Client: My target is a bacterial type II toxin-antitoxin mRNA interferase toxin of the RelE/StbE family: MKIDFDRTFNKAYKKRIFQNAKLVANTRNKIALFKENRYHPLLNDHALEGKLSHLRAFSVTGDFRIVYYPVSEDHVLFLDIGTHNQVY

The starting antibody Fv is: VH: EVQLVESGGGLVQPGGSLRLSCAASGFTDDDDDMNWVRQAPGKGLEWVGEIMDDFEGTTTHYAESVKGRFTISRDDSKNSLYLQMNSLKTEDTAVYYCARYIVHDPDDDDDDDDDEPWGQGTTVTVSS VL: DIVMTQTPLSLSVTPGQPASISCKSSQSLAFIQGRIKLNWVLQKPGQSPQRLIYEISNRLSGVPDRFSGSGSGTDFTLKISRVEAEDVGVYYCMQDFGLYTFGQGTKLEIK

Predicted complex (target, then binder):
Amino acid sequence: MKIDFDRTFNKAYKKRIFQNAKLVANTRNKIALFKENRYHPLLNDHALEGKLSHLRAFSVTGDFRIVYYPVSEDHVLFLDIGTHNQVY
Amino acid sequence: EVQLVESGGGLVQPGGSLRLSCAASGFTDDDDDMNWVRQAPGKGLEWVGEIMDDFEGTTTHYAESVKGRFTISRDDSKNSLYLQMNSLKTEDTAVYYCARYIVHDPDDDDDDDDDEPWGQGTTVTVSS
Amino acid sequence: DIVMTQTPLSLSVTPGQPASISCKSSQSLAFIQGRIKLNWVLQKPGQSPQRLIYEISNRLSGVPDRFSGSGSGTDFTLKISRVEAEDVGVYYCMQDFGLYTFGQGTKLEIK
């Protein structure tokens, strides 16, 4: 699976995640799990609703999630990372 | 205030190579998304590619028309951006601009939204 | 790639009159938090391009308030409420959902 990062994801990660070693570790672990099996129950991978139905999200830890766009079956674009209120 | 100056354009034969440079003056941020955009004679703008930092390191992306032939790099010690162009074609003839693109963050006070310079361009002509 | 289609390709306007430029994207540019990844870029005669508007409707610093952007996920409009001589140039819509793509450009002239 190819993962690309939108410039908005990179800014959100640097601002919200990078300074917290536990969040960095959790994020890396969940991204690795996503690459191996995106249907793994811990991810709770799901489509967003309404006007955002072209987007999906999965859980990182606690209230943190990654929002992404499925470009194709083997290619995703990560758009944002943060808590529910930060991303929505 | 940041200024960008491109250089390295010229006349080259098809199949040839050329390296463009973009020198930045003033402060640049590691978060900056730096781009190459080209404009063929009498035509519109076409994005060529970008270089930016992500959480894995440095990432580049390219337009399909140049992928595999062009390479973007930077040298932070010289505050410079480069475009290495290989296997040039006549359709690569254009003015090439470098440009700083600011990623806006609605949660910030917009401290970083003011200065999106473009260079004045450097002309590449690919002709027999 | 996301295709951006502009209409009209050329526009001639009497000074002081409004102008309107349309842009359509081949897919939704809707992003989270109500953000939409659509920009407007101006290239004045003999000059380098400059971005005027980001995320559909936000003017960059120094852009006059006679410029306004609007639209929905695939259909976008740039309006100039009263065209001035300094507004002459080519206007491009540009998407930044992942990669970047420009529309064909709309040439604005004063008649």

Where does it sit?

Consultant: Every structure and binding verdict here comes from computation, not experiment. Numbering runs sequentially along each chain. The acidic heavy-chain loops face a target helix bearing Arg7, Lys11, Lys14, Lys15 and Arg16. The light-chain loops cover target strand residues, including Val67, Tyr69, Leu79 and Asp80.

Client: What about glutamate in place of heavy-chain Asp107?

Consultant: This CDR-H3 aspartate forms a salt bridge with target Arg16. The prediction is essentially unchanged, so the starting design remains the running best. Glutamate keeps that bridge and adds a salt bridge and backbone hydrogen bond to target Lys15, without evident benefit.

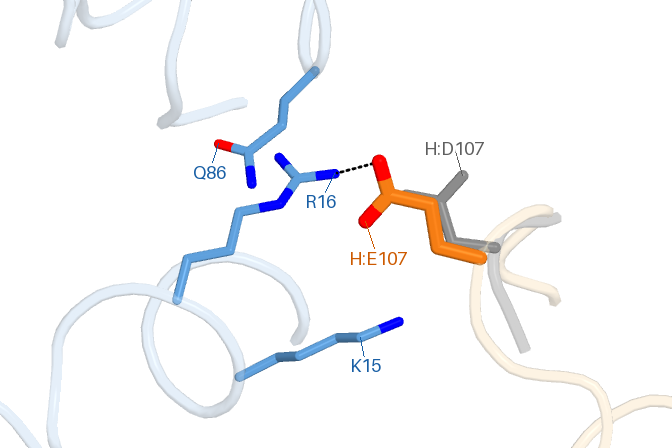
Glutamate (orange) in place of heavy-chain Asp107 (gray), with target Lys15, Arg16 and Gln86 (blue). The close-ups each come from a single predicted structure, whose polar contacts are dashed; the discussion ignores those that don't recur across predictions.

Client: And tyrosine in place of heavy-chain Met52?

Consultant: The methionine, in CDR-H2, grazes target Phe5, Arg7 and Asn10. The edit is expected to hurt and is dropped. Tyrosine hydrogen-bonds to the Phe5 backbone, while light-chain contacts with target Asp6, Leu77 and Leu79 disappear. Accommodating its hydroxyl may shift the interface.

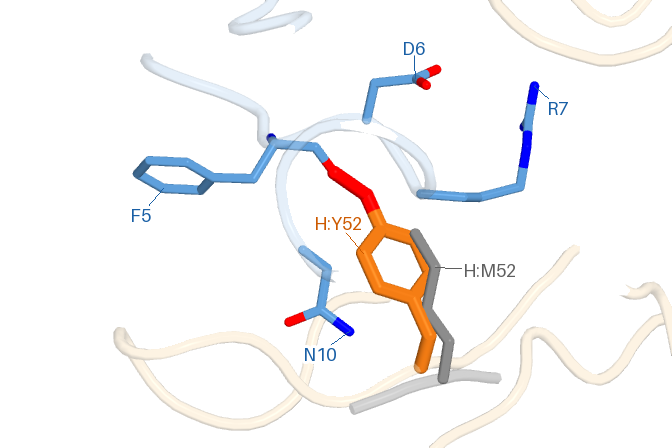
Tyrosine in place of heavy-chain Met52, with target Phe5, Asp6, Arg7 and Asn10.

Client: Alanine in place of heavy-chain Asp112?

Consultant: That CDR-H3 aspartate has no lasting target contact. The designs are about level, and aspartate stays. Alanine makes no stable contact either, suggesting this charge matters little.

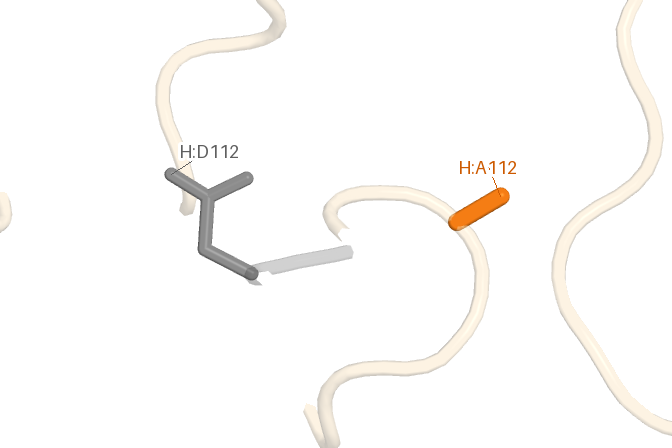
Alanine in place of heavy-chain Asp112, with the old binder overlaid on the new pose.

Client: How about leucine in place of light-chain Gly98?

Consultant: This CDR-L3 glycine makes backbone hydrogen bonds to target Asp6 and Arg7. Leucine is a predicted gain and enters the running best. It trades those bonds for contact with target Val71, and covering that nonpolar strand residue probably pays, although other contacts shift too.

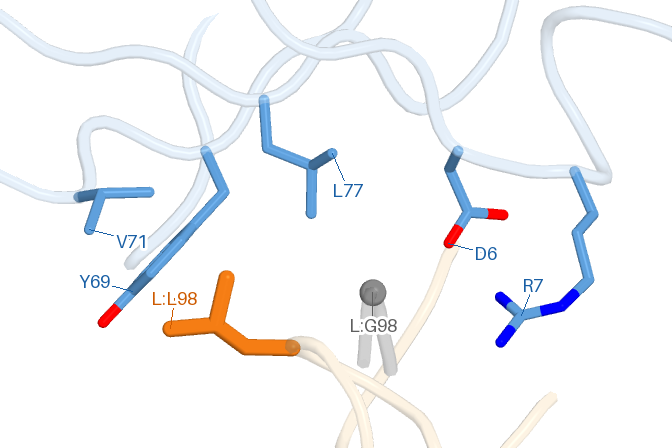
Leucine in place of light-chain Gly98, with target Asp6, Arg7 and Val71.

Client: Glycine in place of light-chain Ala30?

Consultant: The alanine, in CDR-L1, has a backbone hydrogen bond to target His54. Glycine is inferior by the score, so alanine stays. The bond survives, and contacts don't explain the loss; glycine may make the loop too flexible.

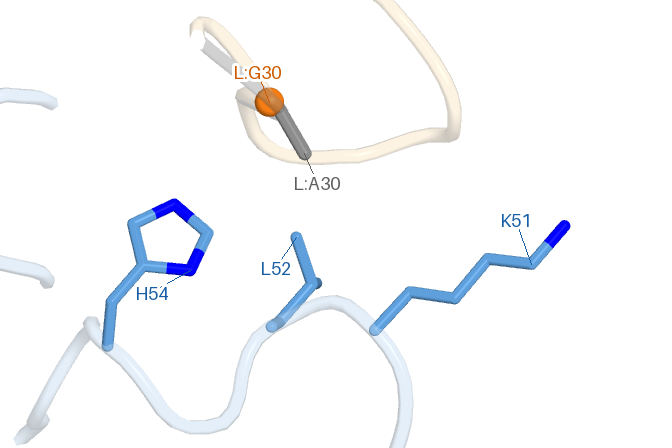
Glycine in place of light-chain Ala30, with target Lys51, Leu52 and His54.

Client: What does alanine in place of light-chain Gln33 do?

Consultant: This CDR-L1 glutamine hydrogen-bonds to the target's Gln86 backbone and rests against its Val87 and Tyr88. The variant is predicted to bind more weakly and is set aside. Alanine only brushes the latter pair, apparently lacking the reach and amide to hold the target's C-terminal end.

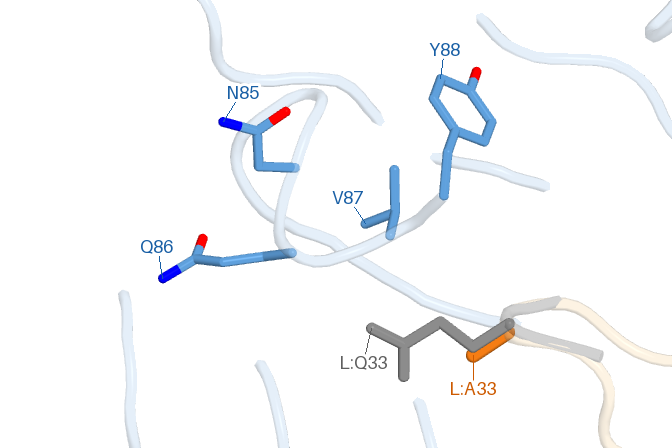
Alanine in place of light-chain Gln33, with target Gln86, Val87 and Tyr88.

Client: Phenylalanine in place of heavy-chain Met52?

Consultant: In the running best, methionine lies against target Arg7. This trial is roughly a tie, so methionine remains. The ring touches target Arg7 and Asn10, but neighbouring CDR-H2 contacts with target Phe5 and Ile31 vanish, perhaps cancelling any benefit.

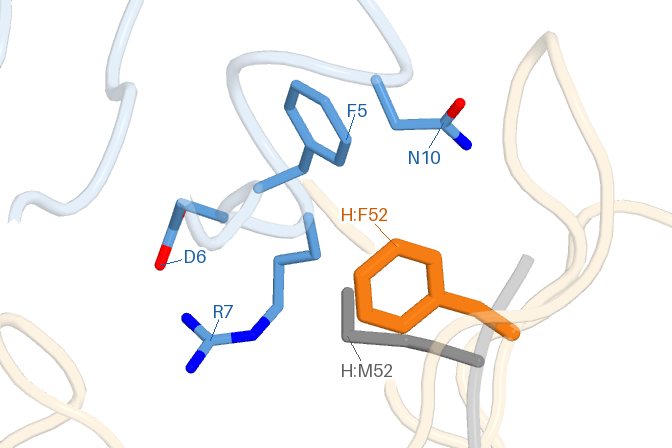
Phenylalanine in place of heavy-chain Met52, with target Phe5, Arg7 and Asn10.

Client: And leucine in place of heavy-chain Asp53?

Consultant: This CDR-H2 aspartate makes a backbone hydrogen bond to target Asn10. The result is a predicted loss, and the edit is discarded. Leucine keeps the bond, so contacts offer no explanation. Possibly a negative charge suits the nearby target Lys14 better.

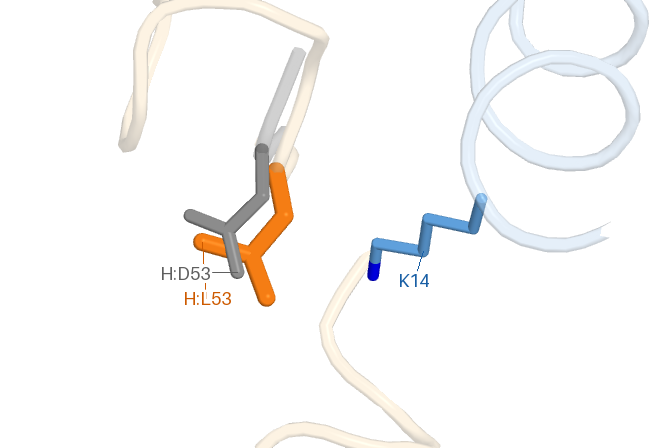
Leucine in place of heavy-chain Asp53, with target Lys14.

Client: What about tryptophan in place of heavy-chain Met52, together with serine in place of heavy-chain Asp105?

Consultant: Methionine contacts target Arg7, while the CDR-H3 aspartate now only skims target Lys11 and Lys15. The pair is superior by the score, and both carry forward. Tryptophan spreads across target Phe5, Asp6, Arg7 and Asn10; serine lightly touches target Thr8 and Lys11. The broad ring may cover the helix's start better, but neither edit can be credited alone.

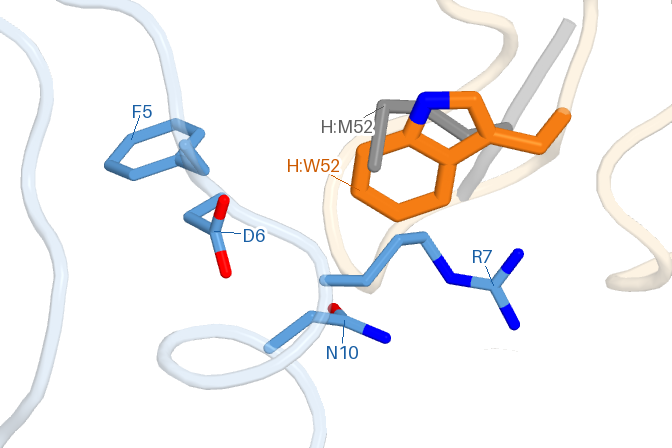
Tryptophan in place of heavy-chain Met52, with target Phe5, Asp6, Arg7 and Asn10.

Client: Glycine in place of light-chain Leu98?

Consultant: Leucine leans on target Val71. Reverting is a large predicted loss, so leucine stays. Glycine gives up Val71 and scarcely reaches target Asp6, Arg7 and Leu77, while other light-chain contacts with target Val67 and Leu55 disappear. Leucine seems to help seat the light-chain loops.

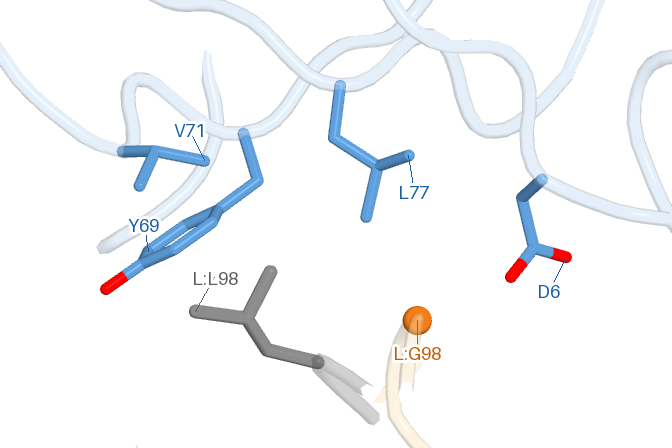
Glycine in place of light-chain Leu98, with target Asp6, Val71 and Leu77.

Client: Isoleucine in place of heavy-chain Thr28?

Consultant: This CDR-H1 threonine has no persistent target contact. Isoleucine is expected to hurt and isn't kept. It doesn't engage the target either. Light-chain Phe31 loses touch with target Asp6, but nothing local explains the result.

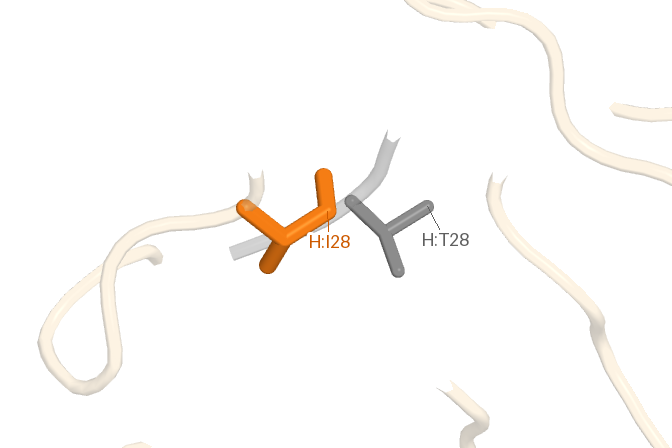
Isoleucine in place of heavy-chain Thr28, with no target residue close enough to draw.

Client: On this background, what about glutamate in place of heavy-chain Asp107?

Consultant: Aspartate now touches target Ala12 and Lys15, pairs with Arg16, and sits near the target's like-charged Asp80. There is no appreciable predicted change, so aspartate stays. Glutamate bridges to Lys15 and Arg16 and avoids Asp80, but lost packing may offset that.

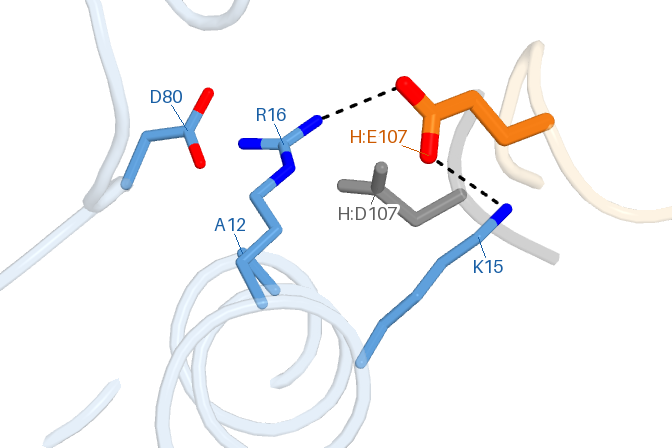
Glutamate in place of heavy-chain Asp107, with target Ala12, Lys15, Arg16 and Asp80.

Client: Tryptophan in place of light-chain Phe31?

Consultant: This CDR-L1 ring nestles against target Asp6, Thr8 and Leu79. Tryptophan comes out inferior by the score and is dropped. It retains Asp6 and Leu79 but loses Thr8, and light-chain Ile32 leaves target Val67. The space may be too snug for a bigger ring.

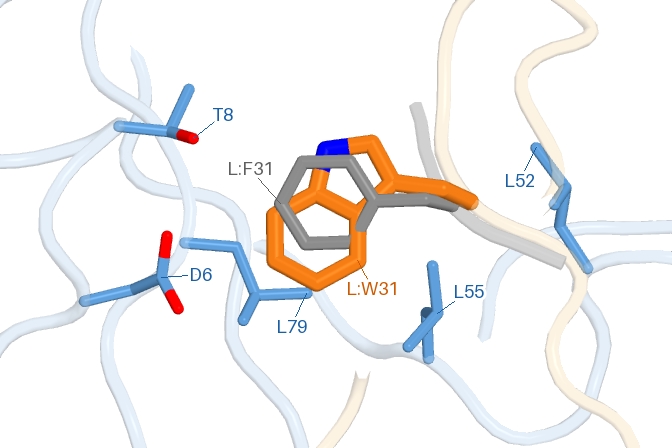
Tryptophan in place of light-chain Phe31, with target Asp6, Thr8 and Leu79.

Client: And glutamine in place of heavy-chain Ser105?

Consultant: Serine makes only glancing contact with target Thr8 and Lys11. With glutamine, the Fv is predicted to bind more weakly, so serine remains. Glutamine presses against both, but heavy-chain Asp108 loses its packing against Lys11. The longer side chain may crowd its own loop.

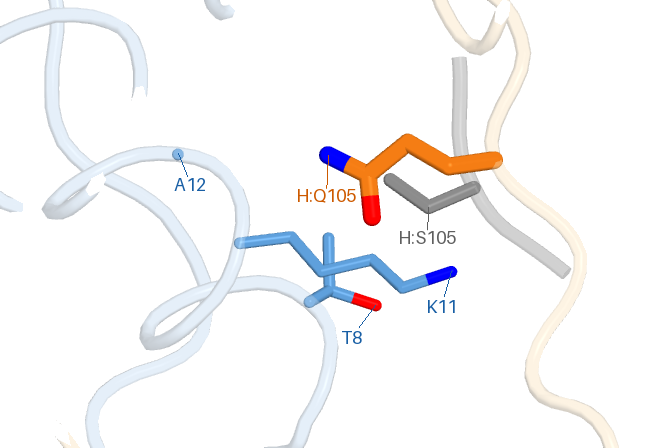
Glutamine in place of heavy-chain Ser105, with target Thr8, Lys11 and Ala12.

Client: Valine in place of light-chain Phe97?

Consultant: This CDR-L3 ring covers target His54, Leu55 and Tyr69. Valine is expected to hurt badly, and phenylalanine stays. Valine abandons that patch, merely grazing target Asp6 and Leu77. It is probably too short to span the gap between the target's loop and strand.

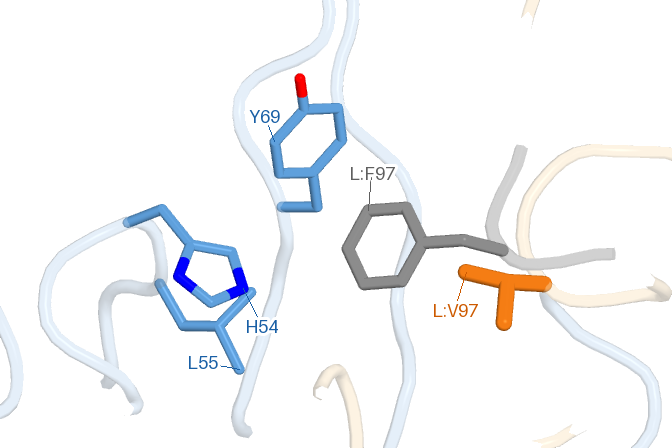
Valine in place of light-chain Phe97, with target His54, Leu55 and Tyr69.

Client: Threonine in place of light-chain Ile32?

Consultant: The CDR-L1 isoleucine sits against target Val67 and Asp80. Threonine is expected to help and joins the running best. It keeps both contacts and hydrogen-bonds to Asp80, while light-chain Gln33 gains hydrogen bonds to target Asp80 and the Val87 backbone. Offering both a methyl and a hydroxyl likely suits this partly nonpolar, partly charged spot.

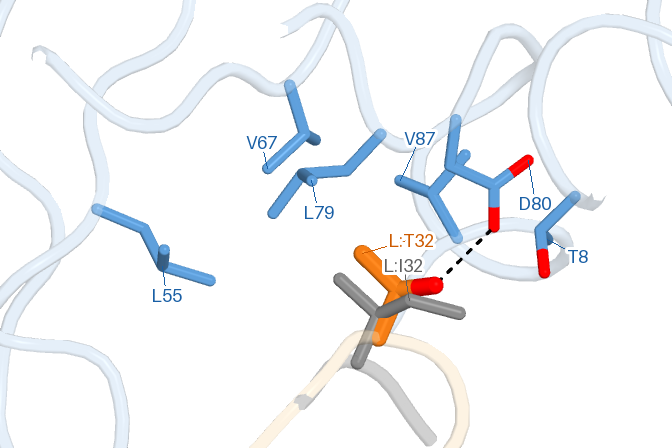
Threonine in place of light-chain Ile32, with target Val67, Asp80 and Val87.

Client: Which design is best overall?

Consultant: The one with tryptophan in place of heavy-chain Met52, serine in place of heavy-chain Asp105, threonine in place of light-chain Ile32 and leucine in place of light-chain Gly98. It is far superior to the start by the score, with a confidently predicted interface.

Its sequence is: VH: EVQLVESGGGLVQPGGSLRLSCAASGFTDDDDDMNWVRQAPGKGLEWVGEIWDDFEGTTTHYAESVKGRFTISRDDSKNSLYLQMNSLKTEDTAVYYCARYIVHSPDDDDDDDDDEPWGQGTTVTVSS VL: DIVMTQTPLSLSVTPGQPASISCKSSQSLAFTQGRIKLNWVLQKPGQSPQRLIYEISNRLSGVPDRFSGSGSGTDFTLKISRVEAEDVGVYYCMQDFLLYTFGQGTKLEIK

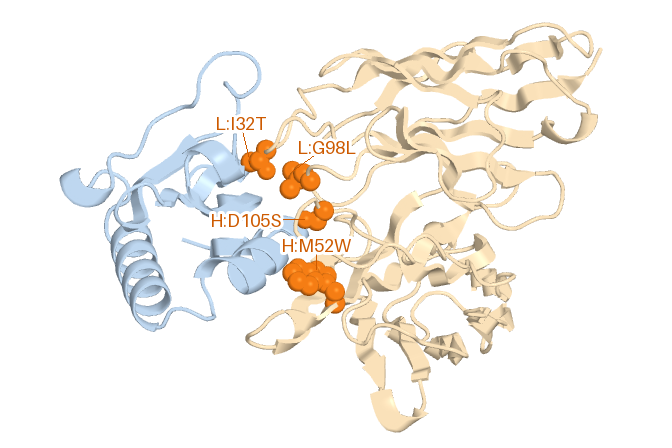
The final complex, target pale blue and binder pale orange, with side chains that differ from the start as orange spheres.

Client: So what does this target want from a binder?

Consultant: The predictions favor substantial nonpolar side chains in CDR-L3: light-chain Phe97 against target His54, Leu55, Tyr69 and Leu79, and light-chain Leu98 against target Val71. Shrinking either brings the largest predicted losses. In CDR-L1, they favor light-chain Phe31 over target Leu79, then hydrogen-bonding side chains, light-chain Thr32 and Gln33, at target Asp80.

Along the target's basic helix, they favor broad heavy-chain Trp52 and small Ser105 as a pair, with aromatic heavy-chain Phe55 against target Tyr13 and Phe18. Heavy-chain Asp33, Asp107, Asp108 and Asp109 form salt bridges with target Arg7, Arg16, Lys11 and Lys15, respectively, though lengthening Asp107 gains nothing.

They disfavor glycine at light-chain 30, tryptophan at 31 and alanine at 33, as well as isoleucine at heavy-chain 28, tyrosine at 52, leucine at 53 and glutamine at 105. An added contact seems worth little if neighbouring residues lose their fit.